# Editing a nanobody against a PIN domain protein

The target is a PIN domain-containing protein from Candidatus Thermoplasmatota.

Target sequence: MELVIDANILFSALIKKGVTRELMLNDELNLFTPEYIIDEFFEHISEIENKIHSRKYPLVNVLEELLTESKLSIVPLDDIRPYIAEARKISPDLDDALYFAAALKLKCGIWSNDKKLKNQKYVDVYTTYDLIKML

Starting nanobody, numbered sequentially like the target: QVQLVESGGGLVQAGGSLRLSCAASGYTSRQIFVGWFRQAPGKEREGVAAMNASLDSPLYADSVKGRFTISRDKGKNTVYLQMDSLKPEDTATYYCAAIGVYGYGITSFQWGQGTQVTVSS

A model of the two together, with the target as the first chain:
Amino acid sequence: MELVIDANILFSALIKKGVTRELMLNDELNLFTPEYIIDEFFEHISEIENKIHSRKYPLVNVLEELLTESKLSIVPLDDIRPYIAEARKISPDLDDALYFAAALKLKCGIWSNDKKLKNQKYVDVYTTYDLIKML
Amino acid sequence: QVQLVESGGGLVQAGGSLRLSCAASGYTSRQIFVGWFRQAPGKEREGVAAMNASLDSPLYADSVKGRFTISRDKGKNTVYLQMDSLKPEDTATYYCAAIGVYGYGITSFQWGQGTQVTVSS
């Protein structure tokens, strides 16, 4: 099963051990995210640090772990660029248009806990709860 | 294929400075992530500095913040680590790392071979 994940899913799995991290390691899932995820990590450094303040692990190592040990594939911006105009028409939230563009390119669903993304019929959107029931 | 080659390591006295360079060779990909890591004998490799494709938000380990500066020369496809106020605890092999983007679904974390930095007291 191929899914595009949003930044909140990824950061949730990085911040703490739990169901999200366990699902990301599930062999039945093939996970993708747009290239912009790296920029979002750098833009949210302070928030991420505050949420993991009990850990003495440097954030540079967290980023390396994200990029090397997860089964996550990064989708280049150039590969999804032809789909951005279509994605903006169907995205309920313009900030999420890149995730929809990746999903249109890959012909797959999105893993997101933002239920507002279900308010369209062109791309399947699965919450963490949905995925637990299906797997 | 991209090959990363570090240079600029050496022996320096405590309080001194070194500038490490990382040149990418081979054809093609733009880098979306560059970083510097280090490993001292008997220790785990640790991240030192990183940046995204822009230089807007560099990230540093707490142990080097204020002393080290990561920078990039896009014209020469080269990444630098300026290391000031060096301490004996900075003694390690320093590795450059990058992720390049080329084609769909092909992203790889590329590592250099390392350059030795030795800081004497």

All structures and binding effects described here are computed predictions, not laboratory measurements.

## Design 1: S57R and Y104E

The nanobody receives S57R in CDR2 and Y104E in CDR3, and the pair comes out ahead in the prediction. R57 rests against target F42, as the serine does. Y104 only grazes target P76 and D79, whereas E104 forms a salt bridge with target K105, despite lying near the like charge of target D79. Elsewhere, binder E44 gains a hydrogen bond to target Y57. The salt bridge may help, but neither edit is tested alone. Both enter the working design.

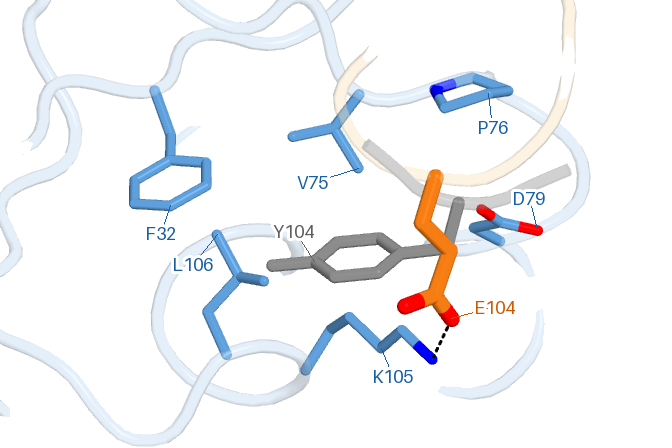
Y104E near target P76, D79 and K105, with the old side chain gray, the new one orange and target residues blue. Throughout, dashed lines are the polar contacts of just the one model drawn; some don't hold up in repeat predictions, and the text doesn't count them.

## Design 2: F33I

With F33I in CDR1, the nanobody is predicted to bind more tightly. Phenylalanine touches target F42, V60 and L63, while isoleucine keeps F42 and trades the others for target I38. The smaller, branched side chain may fit this hydrophobic patch better. Binder K65 also gains a salt bridge with target E49, though it approaches the positive target R55. The edit is kept.

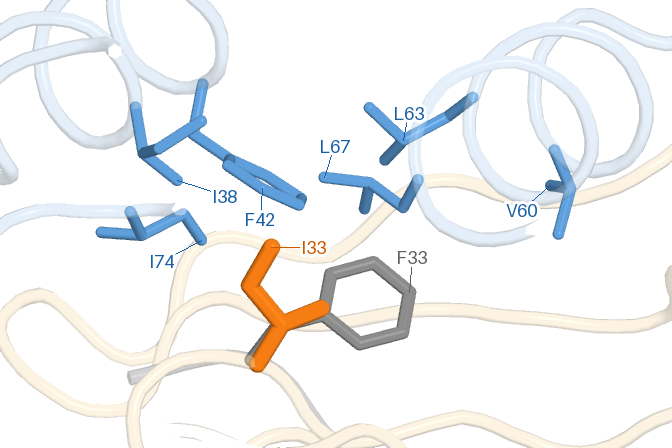
F33I among target I38, F42, V60 and L63.

## Design 3: V101Q

V101Q in CDR3 leaves predicted binding about the same. Either side chain lies against target P76, and the new amide finds no hydrogen-bond partner on the target. Binder T107 and F109 lose contact with target P76 and T68, respectively. The working design keeps valine.

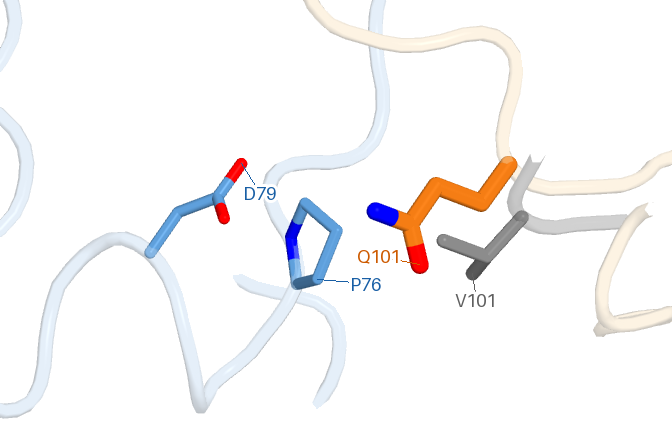
V101Q beside target P76 and D79.

## Design 4: L59N

The CDR2 edit L59N is computed to be strongly unfavorable. The binder's leucine nestles among target F41, I45, L59 and V60, all hydrophobic. With asparagine, no reliable binding pose emerges, so its contacts are unknown. A polar amide is probably costly to bury on such an oily surface. Leucine stays.

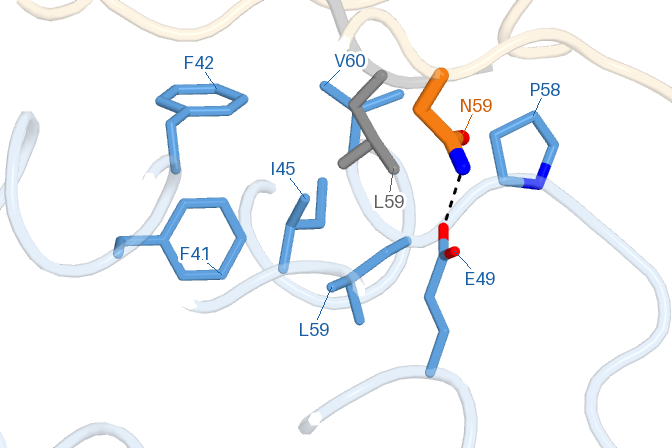
L59N with target F41, I45, L59 and V60.

## Design 5: R30V

The predicted effect of R30V, in CDR1, is roughly neutral. Arginine forms a salt bridge with target E35, while valine makes no lasting contact. Exposed salt bridges often contribute little because water competes for both charges. Small changes elsewhere, such as binder I32 meeting target I38, may also compensate. The edit is not adopted.

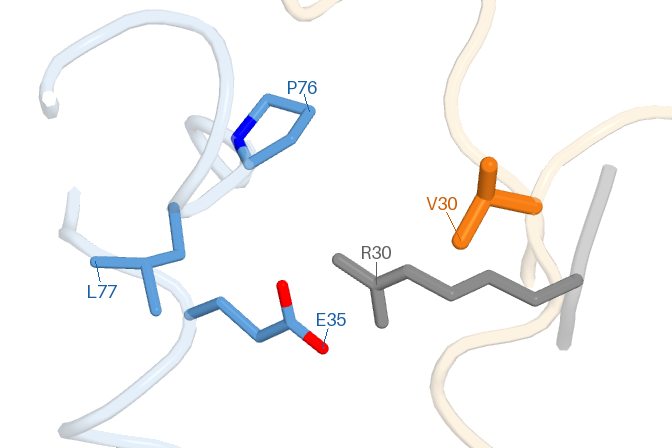
R30V near target E35, P76 and L77.

## Design 6: L55Y

L55Y in CDR2 underperforms in silico by a wide margin. Leucine leans on target E43, but the tyrosine variant cannot be placed on the target with confidence. Its long, rigid ring may not fit where leucine does. The working design is unchanged.

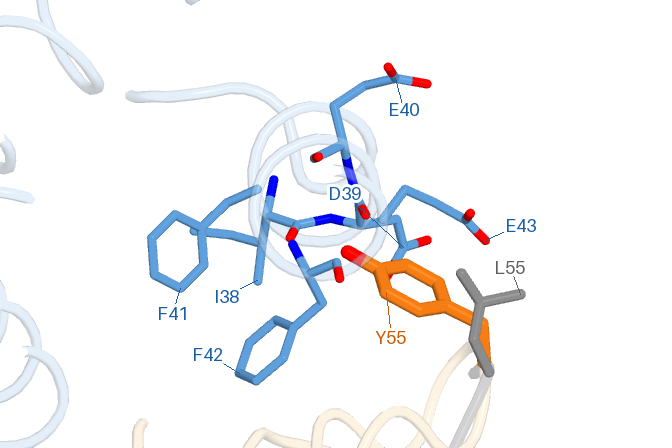
L55Y overlaid on the earlier design's pose, near target D39, F42 and E43.

## Design 7: L55A

At the same position, L55A comes out far behind in the prediction. Alanine loses the contact with target E43, and the nanobody shifts. Binder Y102 gains contacts around target I74, but binder R30, I32 and I33 lose their hold on target E35, I74 and F42, respectively. Since both a larger and a smaller residue fare poorly, leucine's size and shape seem to matter, and it is retained.

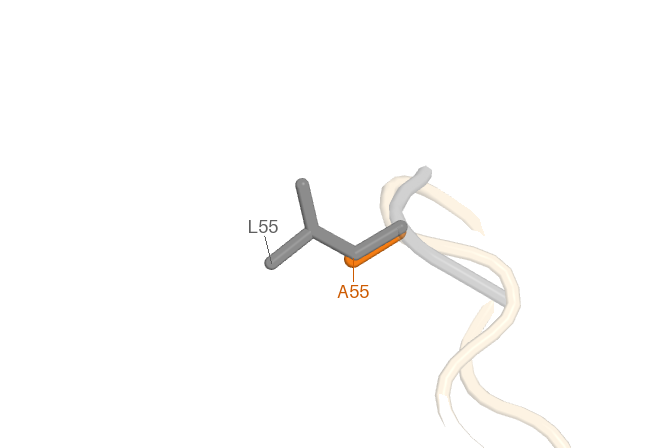
L55A with the old binder overlaid on the new pose and no target residue close enough to draw.

## Design 8: I99W

I99W in CDR3 is computed to be favorable. Isoleucine contacts target L67 and I74, and tryptophan keeps both while reaching target I38. Its broad ring plausibly covers more of this hydrophobic surface. Nearby, binder I32 regains target I38, and binder V101 moves from target P76 to I74. W99 joins the working design.

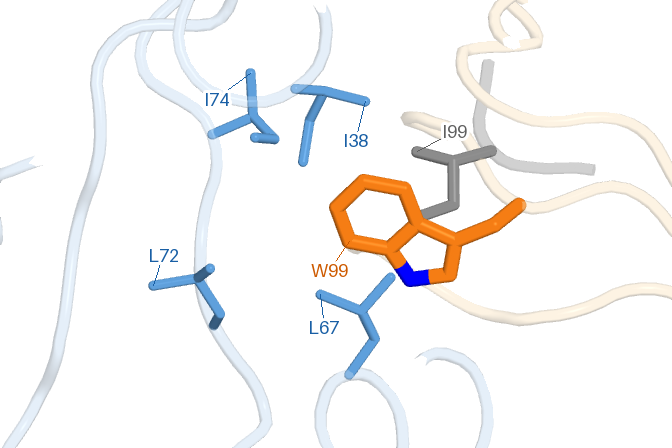
I99W among target I38, L67, L72 and I74.

## Design 9: T107A

With T107A in CDR3, the nanobody is predicted to bind much more weakly. Threonine only brushes target L72, S73 and I74, and alanine has no persistent contact. Yet the pose shifts, and a backbone hydrogen bond between binder R45 and target N61 disappears. Threonine's light contacts hardly explain so large an effect, so it may also support the shape of CDR3. It stays.

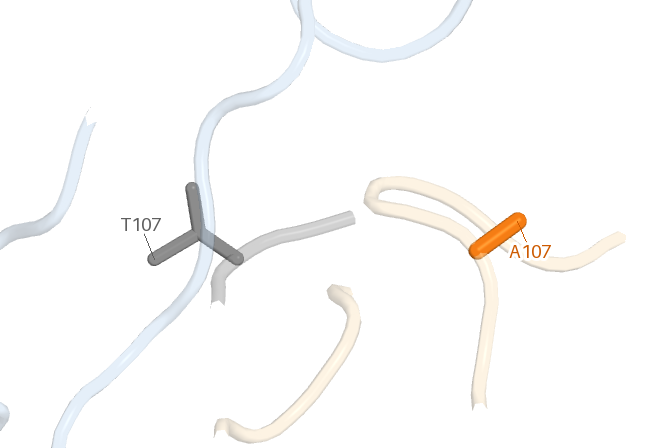
T107A with the old binder superimposed on the new pose and no target residue within drawing range.

## Design 10: I33N

The predicted effect of I33N in CDR1 is strongly negative. Isoleucine sits against target I38 and F42, whereas the asparagine variant has no trustworthy pose. Taken with F33I, this suggests that the position needs hydrophobic character as well as a compact shape. The edit is dropped.

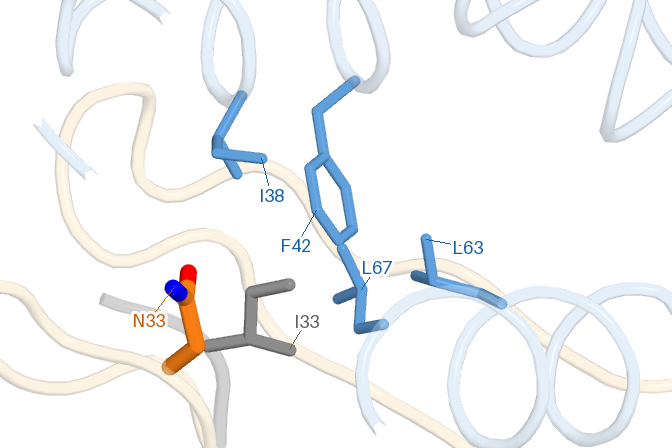
I33N placed on the earlier design's pose, with target I38, F42, L63 and L67.

## Design 11: S54A

S54A in CDR2 falls far behind in the prediction. Serine hydrogen-bonds to target D39, while alanine merely skims target L77. The edit removes only a hydroxyl group, a good partner for a carboxylate, so that bond probably helps position the loop. The working design keeps serine.

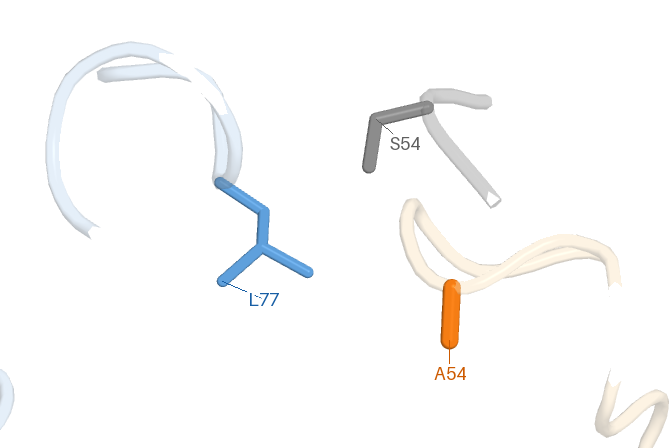
S54A near target L77, with the old binder laid onto the new pose.

## Design 12: G105Y and T107E

G105Y and T107E, both in CDR3, together underperform heavily in silico. Beforehand, G105 has no stable target contact and T107 lightly touches target L72, S73 and I74. Afterward, the pose is too uncertain to interpret. Losing glycine's flexibility or threonine's possible support could disturb the loop, but the two effects cannot be separated. Neither edit is kept.

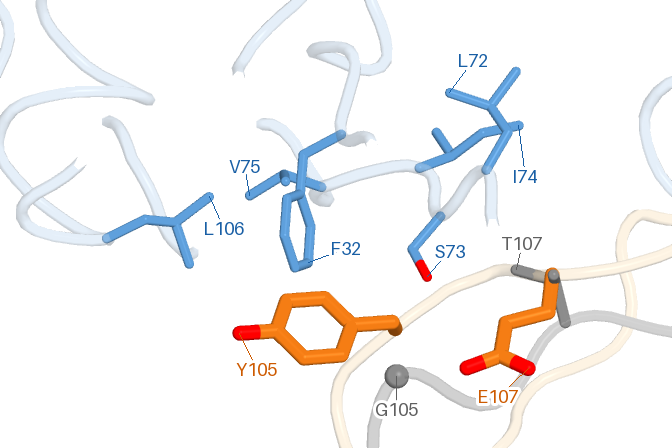
G105Y and T107E with target F32, L72, S73 and I74.

## Design 13: V101Q

V101Q returns, now alongside W99, and is predicted to bind more tightly than the working design. Valine rests on target I74, whereas glutamine hydrogen-bonds to that residue's backbone and reaches target P76. The same edit is neutral in design 3, and only I99W distinguishes the two backgrounds. Tryptophan may therefore position CDR3 so that the amide can meet the target's strand. Q101 is carried forward.

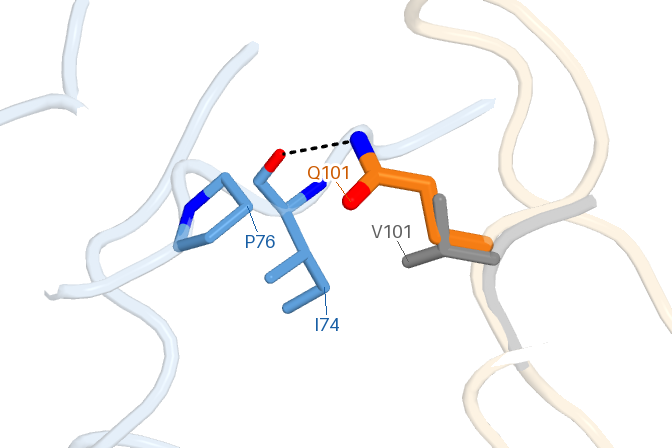
V101Q beside target I74 and P76.

## Design 14: I32V and F109L

Combining I32V in CDR1 with F109L in CDR3 is computed to be highly unfavorable. V32 preserves the contacts with target I38 and I74 and adds target E35. F109 lies against target E64 and L67, but L109 only grazes target E64 and T68. Binder A50 also loses target V60. The missing aromatic ring is a plausible cause, although no design isolates it. Both edits are discarded.

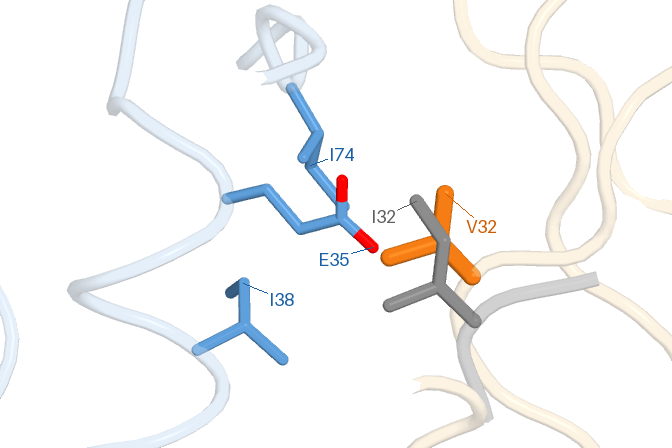
I32V with target E35, I38 and I74.

## Design 15: V34L

V34L in CDR1 gives a design predicted to bind more weakly. Neither residue touches the target consistently, so contacts do not explain the result. The larger leucine might disturb the nanobody's own packing. Valine remains.

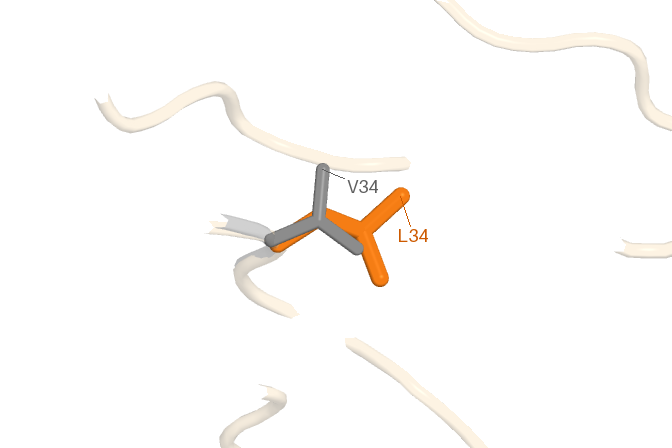
V34L, with no target residue near enough to show.

## Design 16: P58T

For P58T in CDR2, the predicted effect is large and negative. Proline just reaches target I45, and threonine makes similarly faint contact with target F42 and I45, while binder R57 gains target E43. These changes do not account for the loss. Proline's rigid backbone may help hold its binder neighbor L59 in place, and it is retained.

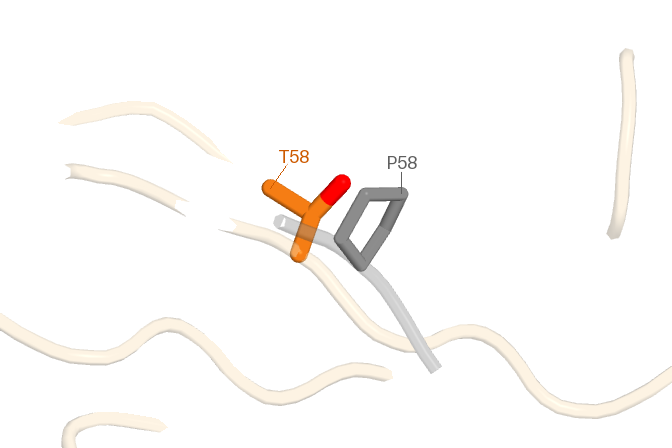
P58T, with no target residue close enough to appear.

## Design 17: L59T

L59T in CDR2 comes out far behind in the prediction. Leucine's fit against target F41, I45, L59 and V60 gives way to a complex with no dependable pose. Threonine, like asparagine, is smaller and more polar, which suggests that this patch needs a substantial hydrophobic side chain. The edit is rejected.

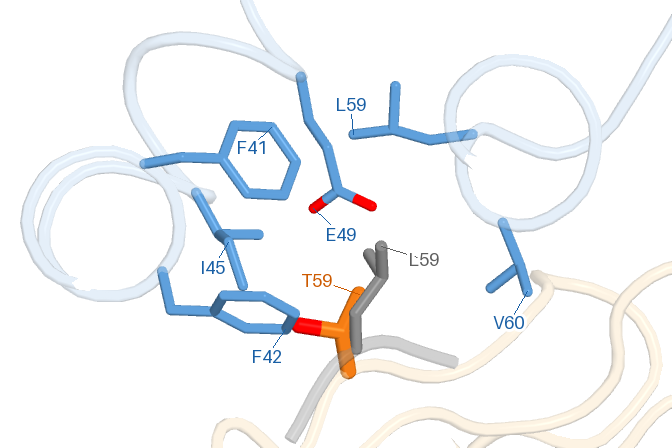
L59T laid onto the earlier design's pose, among target F41, I45, L59 and V60.

## The final design

Design 13 is the best overall and is predicted to bind much more tightly than the starting nanobody. It carries F33I, S57R, I99W, V101Q and Y104E.

Final sequence: QVQLVESGGGLVQAGGSLRLSCAASGYTSRQIIVGWFRQAPGKEREGVAAMNASLDRPLYADSVKGRFTISRDKGKNTVYLQMDSLKPEDTATYYCAAWGQYGEGITSFQWGQGTQVTVSS

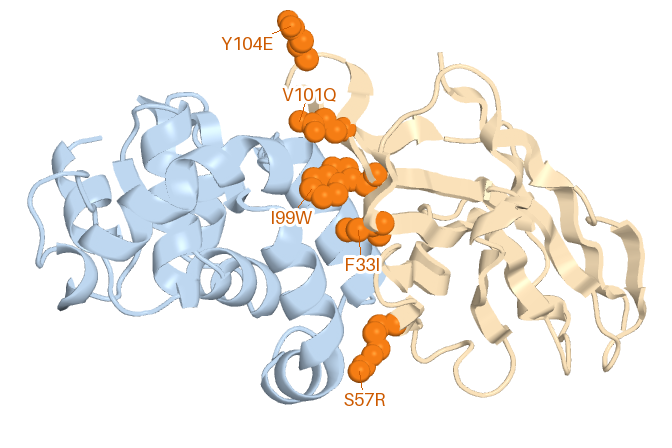
The final complex, with the target pale blue, the binder pale orange and side chains that differ from the start as orange spheres.

## What this target wants from a binder

The predictions favor well-fitted hydrophobic side chains against the target's helices. Binder position 59 prefers leucine for the patch around target F41, I45 and V60. Position 33 prefers isoleucine against target I38 and F42, and position 99 prefers tryptophan spanning target I38, L67 and I74. Binder L55 is worth preserving, as is probably F109. The framework takes part too, with binder F37, R45 and W111 gathered around target E64, though these positions are untested.

Around that core, the predictions favor well-placed hydrogen bonds: binder S54 to target D39 and, with W99 present, binder Q101 to the backbone of target I74. Binder T107 also bonds to that backbone in the final design. Salt bridges offer less clear value, since binder R30 can be replaced with little predicted change and E104 is never assessed alone.

The edits to avoid, according to the predictions, are small polar residues at binder positions 33 and 59, large size changes at 55, and loss of the hydroxyl at 54. Binder V34, P58 and T107 are also best left alone, because replacing them is predicted to weaken binding even when they make little or no contact with the target.